# A minibinder at the surface of RuvC

The starting design is a 70-residue minibinder that lays a strand and a helix against its target, the crossover junction endodeoxyribonuclease RuvC from Alphaproteobacteria.

Target sequence: MRVMGIDPGLRNCGWGVIEVDGPRQRHVANGTVRPEGKAMGDRLLSLHQLLSAVFAAMAPDACAVEQTFVNRDGAGTLKLGQARGVVMLVPAQAGLTVGEYAPNAVKKAVVGVGHAHKNQILHMVKMQLPGCDPHSPDAADALAIALCHAAHVQTSGRLAAAVARA

Starting binder sequence: DDDDDDEDIEEFEAFVKKSKDIKRAIEFLLKFSEESGMKITFEDEPNGRYRARMTTPDGRPVLEIYMTAD

The two are predicted to dock like this:
């Protein structure tokens, strides 16, 4: 099963793809999309086109995105929400359900604690995915999102298999 | 016949033929680059990774992809 994690952004959108085969998880690819355009509509279109190209090239079976933290900076939150809408649209166009995870849930899944520092996240991603060597912090965060989703899917799959045996 | 450039292309194409997933990725990226007017390059990295980099015609990076060959 191929899982794609996406870390939304208007300037840099990180993404990461892992392959899950039973208890094994291995790195497939990671990278960054850098949307073009000054006007918001042009930038969102660029994000959609570039991310769609990555999505088509990687052909994931499952996708996950980090939940947006709403804060008192309304303008910044709105812009991230616009980017996130495009990010979620791409896998939905392919018929995929998108997993959504809070930032502390992603950190807990990868590091074991929800208040992990960014350096701890990168370190644990490299440990869990030997040879991934993420190109950017955004790509490392996206791989962490993919790992989080893979862990969630494996737990749900074990529960479903246990029910089926009954 | 094998010139240095032809040998590098043939080696890369032989690797791509062995991996359906990497072949699919390259085909989509090549088509997208052509249709969008972007430039794309592919590089074989020493650590068993493959790099694709897409830029605007004036050299601004818009997409970077690092793939592992397993």
């Amino acid at each position: 099963m191929r899982v794609m994690g996406i870390d939304p952004g208007l300037r840099n959108c990180g993404w990461g793809v892992i392959e899950v085969d039973g208890p094994r998880q291995r790195h497939v690819a990671n990278g960054t999309v850098r949307p073009e355009g000054k006007a918001m509509g042009d930038r969102l279109l660029s994000l959609h086109q570039l991310l769609s190209a990555v999505f088509a090239a990687m052909a994931p079976d499952a996708c996950a995105v980090e939940q947006t933290f709403v804060n008192r900076d309304g303008a910044g939150t709105l812009k991230l929400g616009q980017a996130r809408g495009v990010v979620m649209l791409v896998p939905a166009q392919a018929g995929l359900t998108v997993g959504e995870y809070a930032p502390n849930a992603v950190k807990k899944a990868v590091v074991g604690v929800g208040h992990a520092h960014k350096n701890q996240i990168l370190h644990m991603v490299k440990m869990q995915l030997p040879g991934c060597d993420p190109h950017s912090p955004d790509a490392a965060d996206a791989l962490a999102i993919a790992l989080c989703h893979a862990a969630h899917v494996q737990t749900s799959g074990r529960l479903a298999a246990a029910v089926a045996r009954a | 016949d094998d010139d240095d450039d032809d040998e590098d292309i043939e080696e890369f194409e032989a690797f791509v033929k062995k991996s359906k997933d990497i072949k699919r990725a390259i085909e989509f990226l090549l088509k997208f680059s052509e249709e969008s007017g972007m430039k794309i390059t592919f590089e074989d990295e020493p650590n068993g990774r493959y790099r694709a980099r897409m830029t605007t015609p004036d050299g601004r990076p818009v997409l970077e992809i690092y793939m592992t060959a397993d």

The binder's third strand pairs with a target strand: binder V62, E64, Y66 and T68 make backbone hydrogen bonds to target R34, T32, N30 and V28, respectively. Between them, binder L63, I65 and M67 rest on a nonpolar patch formed by target W15, A29, V54 and M58. The binder's first helix sets A25, F28, L29 and F32 against the target helix around A53 and A57. Salt bridges join binder D21 to target R2, binder R49 to target D133, and binder R60 to target E36.

All structures and outcomes here are computed predictions, and none comes from an experiment. Each variant is made from the best design so far and compared with it, and replacements are always in the binder.

## The helix face

Q: What is the effect of F28->Y + L29->I on binding to the target?

A: Neutral, as predicted, so the starting design stays. Tyrosine covers target A56 and A57 as phenylalanine does, and isoleucine keeps the contact with target A57 while also reaching A53. Binder R49 loses a hydrogen bond to the backbone of target D133. Both replacements roughly preserve size and character, which may be why little changes.

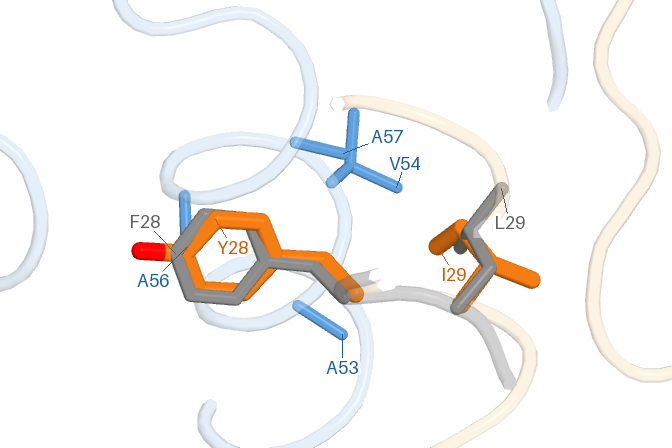
F28->Y + L29->I beside target A53, V54, A56 and A57, with old side chains in gray, new ones in orange and target residues in blue. Each close-up shows one of several predicted models, with close polar atoms joined by dashes; a bond that most other predictions lack is treated as absent in the text.

Q: How does F28->M + L29->G alter the way the binder recognises the target?

A: Predicted recognition worsens, and the variant is dropped. Methionine touches target A57 but not A56, glycine makes no lasting contact, and the same hydrogen bond from binder R49 disappears. Glycine also tends to destabilise helices, so both thinner packing and a looser helix may contribute.

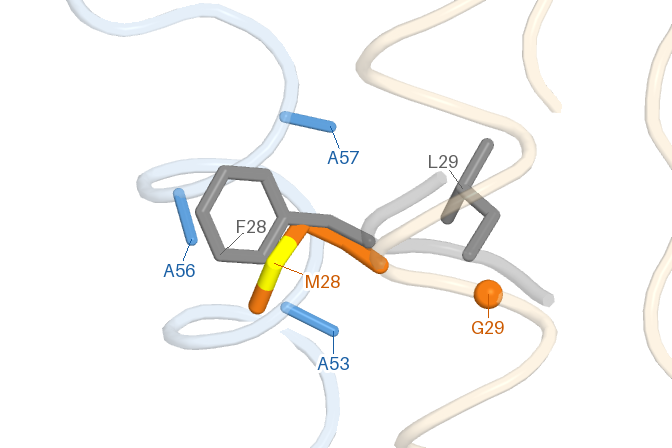
F28->M + L29->G near target A53, A56 and A57.

## The paired strand and its surroundings

Q: Compared with the best design so far, does E64->D + I65->M improve binding?

A: Yes, predicted binding improves, and both replacements are carried forward. Isoleucine at binder position 65 rests on target W15, whereas methionine also reaches V54 and M58. The shorter aspartate keeps the backbone bond to target T32 and the salt bridge to R34, but gives up the hydrogen bond to H135. Better filling of the nonpolar patch by a long, flexible side chain is a plausible cause, though neither replacement is tested alone.

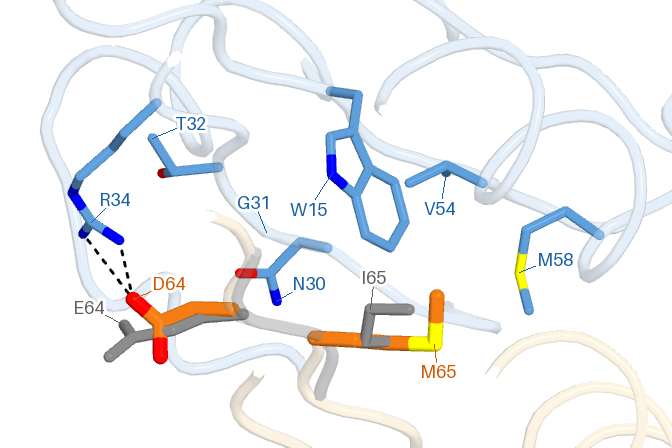
E64->D + I65->M with target W15, T32, R34, V54 and M58.

Q: Does R49->K + M65->Q strengthen or weaken the complex?

A: It greatly weakens the modelled complex and is discarded. Glutamine still meets target W15 but lets go of V54 and M58. Lysine loses arginine's salt bridge to target D133 and only grazes G131, and binder D64 loses its bridge to target R34. Glutamine is close to methionine in length, so its polar amide may be the problem in this oily patch, although the lost bridges could also matter.

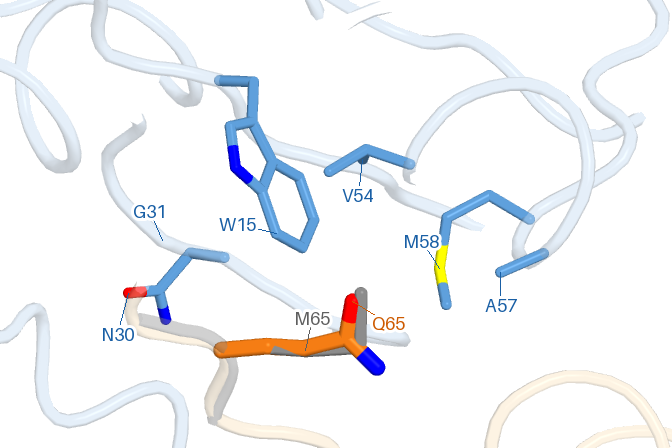
M65->Q among target W15, V54, A57 and M58.

Q: What effect does R24->L + T68->L have on binding?

A: A negative one in the prediction, so neither is kept. Binder T68 hydrogen-bonds to target H27 and pairs with the backbone of V28. Leucine loses both bonds and instead leans on target H27 and G131. In the helix, binder position 24 loses contact with target A57, and binder D21 loses its salt bridge to target R2. Nonpolar contact seems a poor substitute for these polar links.

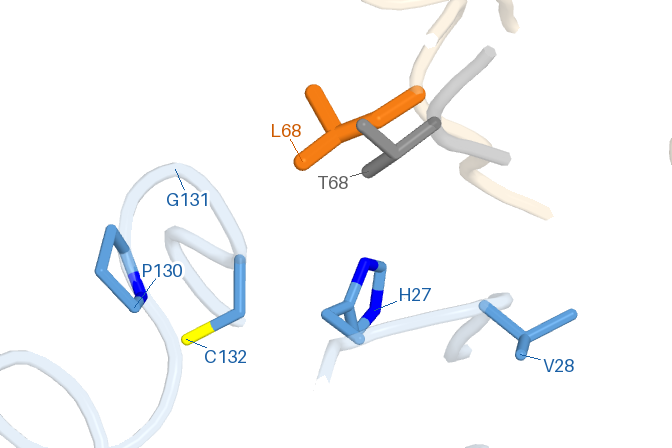
T68->L beside target H27, V28 and G131.

Q: How does V62->I + L63->P change recognition of the target?

A: Predicted recognition worsens sharply, and the variant is set aside. Beforehand, binder V62 pairs with the backbone of target R34 and touches E36 and L50, while binder L63 lies on target V33 and V54. The variant cannot be placed reliably, so its contacts are unknown. Proline lacks a backbone NH and fits strands poorly, so it probably distorts the pairing edge.

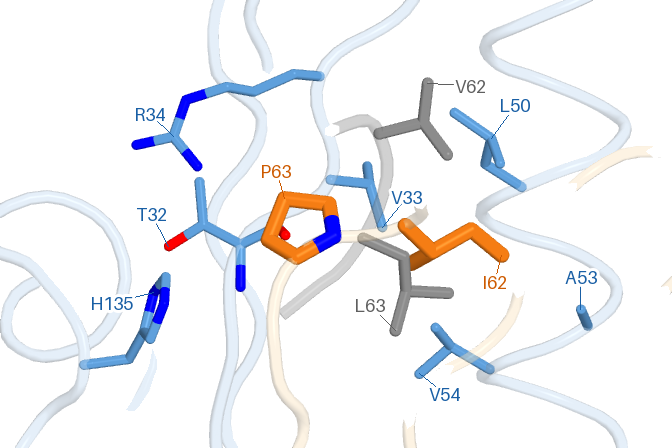
V62->I + L63->P with target V33, R34, L50 and V54.

Q: Does M65->E + D70->E bind better than the best design so far?

A: No, predicted binding declines steeply, and the pair is dropped. No dependable bound arrangement emerges. Binder D70 forms a salt bridge with target R26 beforehand, and glutamate preserves that charge. The likelier culprit is glutamate at binder position 65, which would have to bury a charge against target W15, V54 and M58.

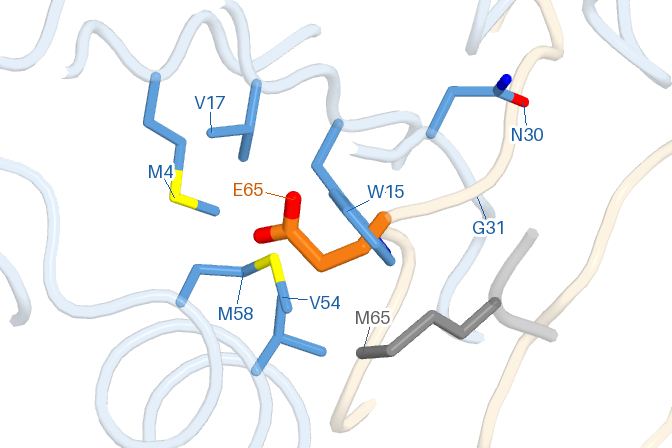
M65->E laid onto the earlier design's pose, near target W15, V54 and M58.

## The helix and the ends of the strand

Q: Does F28->S + F32->V make the complex stronger or weaker?

A: Neither, according to the prediction, and the best design so far stays. Serine loses target A56 but keeps A57 and hydrogen-bonds to the backbone of A53. Valine retains target A53 while losing Q49 and L50. The large rings therefore appear dispensable here, perhaps helped by the new hydrogen bond.

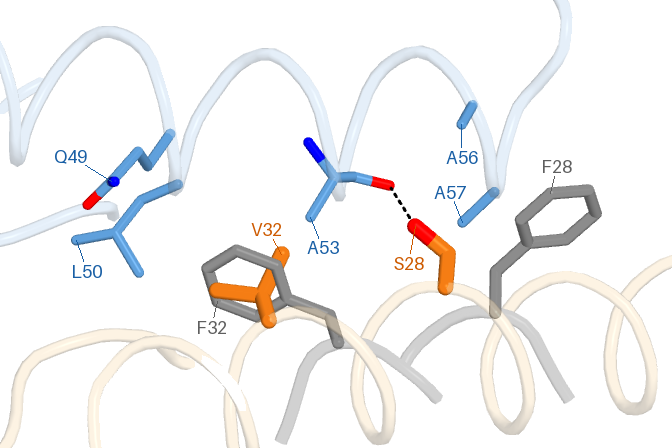
F28->S + F32->V facing target Q49, L50, A53, A56 and A57.

Q: What is the effect of A25->D + T68->D on binding?

A: Strongly negative in the model, so the variant is rejected. Binder D68 keeps threonine's bonds to target H27 and V28, and binder D25, like alanine, only brushes target A57 and M58. Nearby, binder D21 loses its bridge to target R2 and binder R24 leaves target A57. The contacts hardly explain so large a drop, though a charge beside nonpolar surface may be costly.

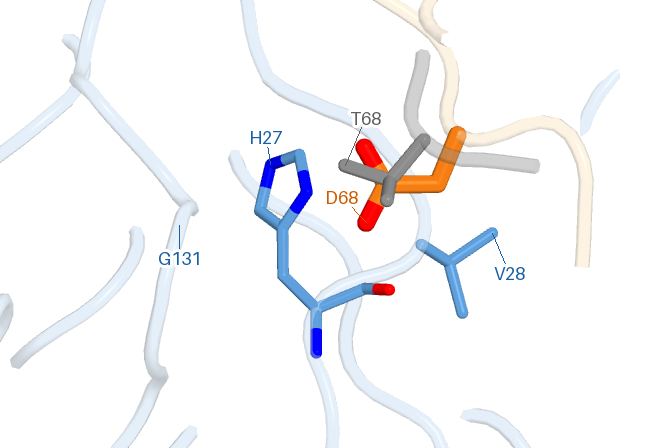
T68->D beside target H27, V28 and G131.

Q: How does V62->P + L63->Y affect the binder's recognition of the target?

A: Computed recognition becomes far worse, and neither replacement is kept. The variant has no trustworthy placement. Proline removes the backbone NH where binder V62 pairs with target R34, and tyrosine may be too bulky for leucine's place on target V33 and V54. Either could disrupt this end of the strand.

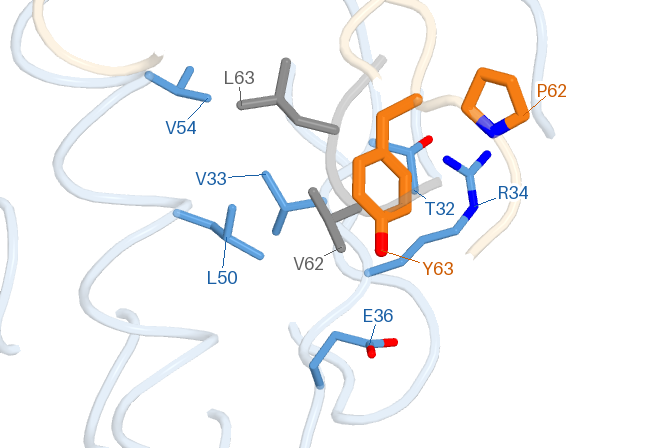
V62->P + L63->Y laid onto the earlier design's pose, with target V33, R34, E36, L50 and V54.

Q: Is binding improved over the best design so far by F28->H + R60->K?

A: No, predicted binding is on a par, and the variant is not adopted. Histidine covers target A56 and A57 as phenylalanine does. Lysine loses arginine's salt bridge and scarcely reaches target E36, which suggests that this bridge is not essential.

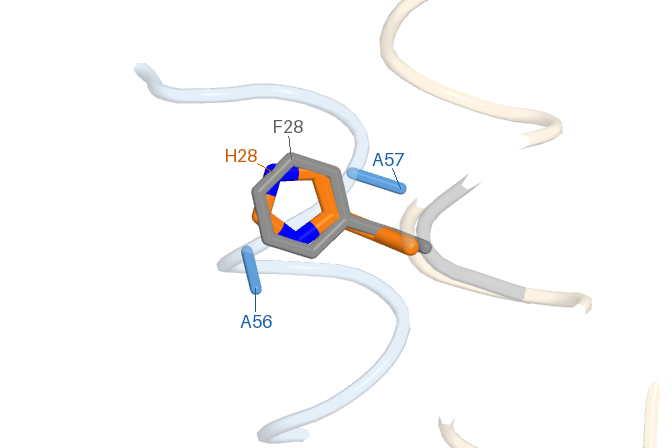
F28->H against target A56 and A57.

## The strand's polar face and outlying positions

Q: Does F12->L + D64->R strengthen or weaken the complex?

A: It strengthens the predicted complex and becomes the best design so far. Arginine keeps the backbone bond to target T32, but replaces the salt bridge to R34 with a nearby like charge. Binder position 12 has no steady contact before or after. Binder L29 gains packing on target A53, and binder P61 on target R34, while binder R53 no longer sits close to that arginine. These contacts do not clearly explain the gain, which could come from either replacement.

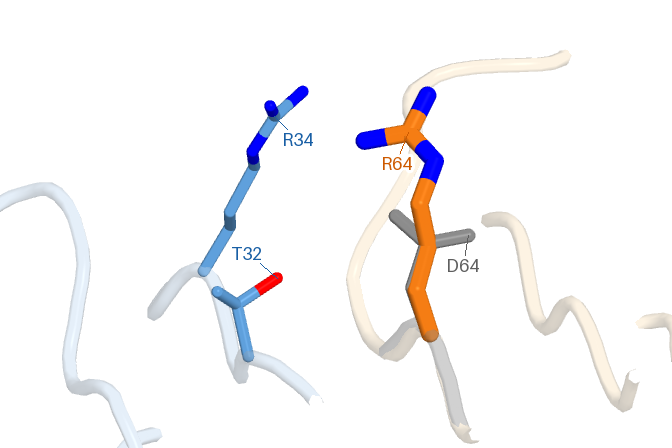
D64->R beside target T32 and R34.

Q: What effect does L29->I + R64->L have on binding?

A: The predicted effect is strongly negative, and the pair is discarded. Isoleucine adds target A57 to the contact with A53. Leucine keeps the backbone bond to target T32 and touches H135, but binder M65 loses target M58. Since L29->I appears earlier in a neutral variant, suspicion falls on binder position 64. Glutamate, aspartate and arginine are all accommodated there, so polarity may matter more than the sign of the charge.

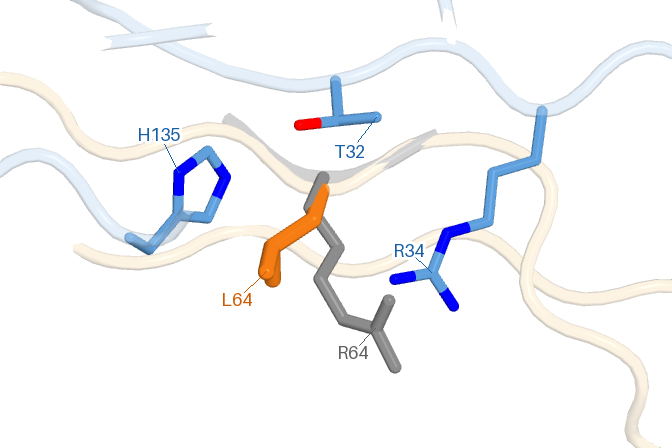
R64->L with target T32, R34 and H135.

Q: How does R49->L + Y66->Q alter recognition of the target?

A: Predicted recognition improves, and both replacements are carried forward. Glutamine gives up tyrosine's packing on target H135, keeps the backbone pairing with N30, and adds hydrogen bonds to N30 and the backbone of D133. Leucine loses the salt bridge to target D133 and only skims that region, but binder N47 gains a hydrogen bond to the same aspartate. A compact amide may suit this polar corner, although the two replacements cannot be separated.

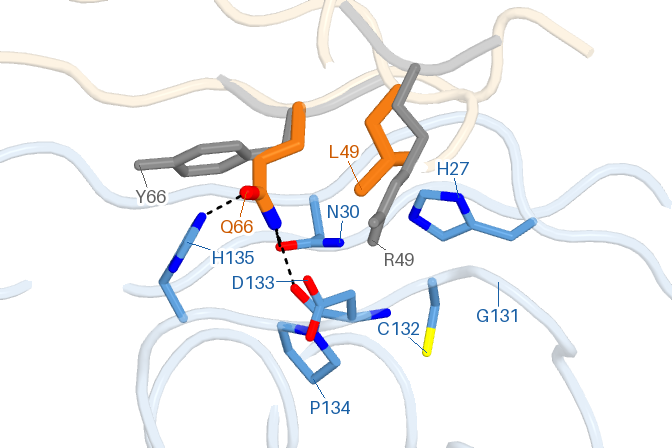
R49->L + Y66->Q near target H27, N30, D133 and H135.

Q: Compared with the best design so far, does D6->A + P61->E improve binding?

A: No, computed binding declines, so the variant is dropped. Proline hardly touches target R34, and glutamate forms a salt bridge with it, yet binder R24 and L29 lose their packing on target A57 and A53, respectively. Binder position 6 makes no steady contact in either form. Proline's stiffening of the loop may be worth more than an added bridge.

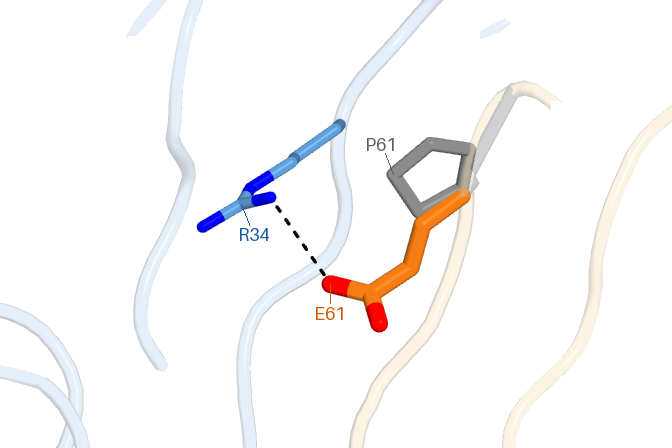
P61->E beside target R34.

Q: Does I9->V + E13->L strengthen or weaken the complex?

A: It does neither in the prediction, and the best design so far stands. Neither position holds a contact with the target before or after. Binder Q66 loses its side-chain hydrogen bond to target N30, and binder K17 no longer lies near the like charge of target R2, with no evident net effect.

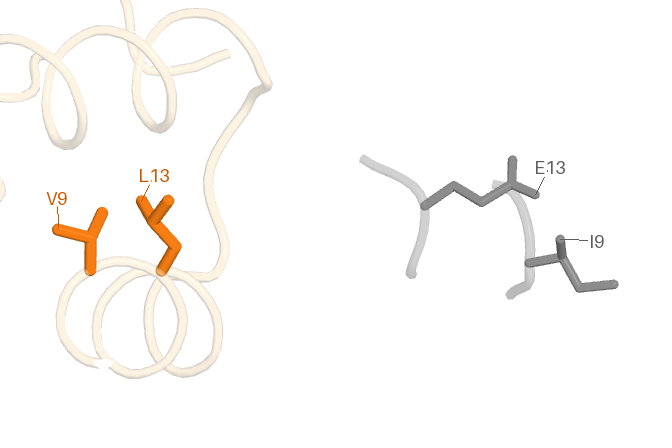
I9->V + E13->L, with the old binder laid onto the new pose and no target residue near enough to draw.

## The whole interface

The best design overall is the one produced by R49->L + Y66->Q. Relative to the start it carries F12->L + R49->L + E64->R + I65->M + Y66->Q. Its predicted binding is far better, and its interface is modelled with confidence.

Final binder sequence: DDDDDDEDIEELEAFVKKSKDIKRAIEFLLKFSEESGMKITFEDEPNGLYRARMTTPDGRPVLRMQMTAD

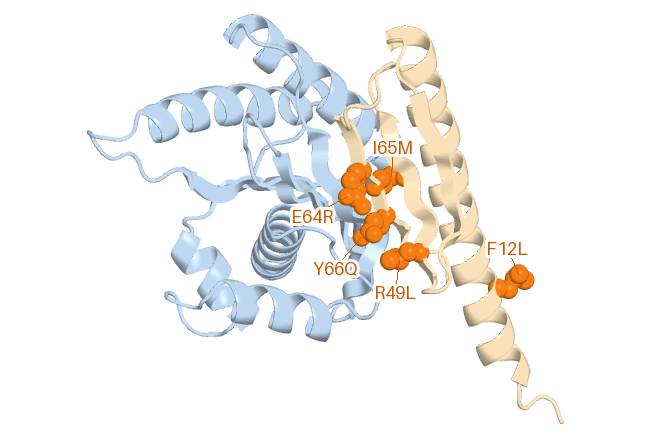
The final complex, with the target in pale blue, the binder in pale orange and side chains that differ from the start as orange spheres.

The predictions favor an unbroken binder strand whose positions 62, 64, 66 and 68 pair with the target backbone from R34 to V28. They favor nonpolar side chains at binder 62, 63, 65 and 67, notably methionine at 65 against target W15 and M58. Polar side chains suit the rest of the strand: arginine at 64, glutamine at 66 near target N30 and D133, and threonine at 68 near target H27. The binder helix lies over target A53 and A57 and tolerates varied side chains at 28 and a smaller one at 32, while the favored designs retain D21, R24, A25 and an aliphatic residue at 29.

Because the replacements come in pairs, individual blame remains an inference. With that limit, the predictions disfavor proline at binder 62 or 63, a polar or charged residue at 65, leucine at 64, glycine at 29, aspartate at 25, and the loss of P61 or T68. They reward intact strand pairing and a well-filled nonpolar patch more consistently than added salt bridges.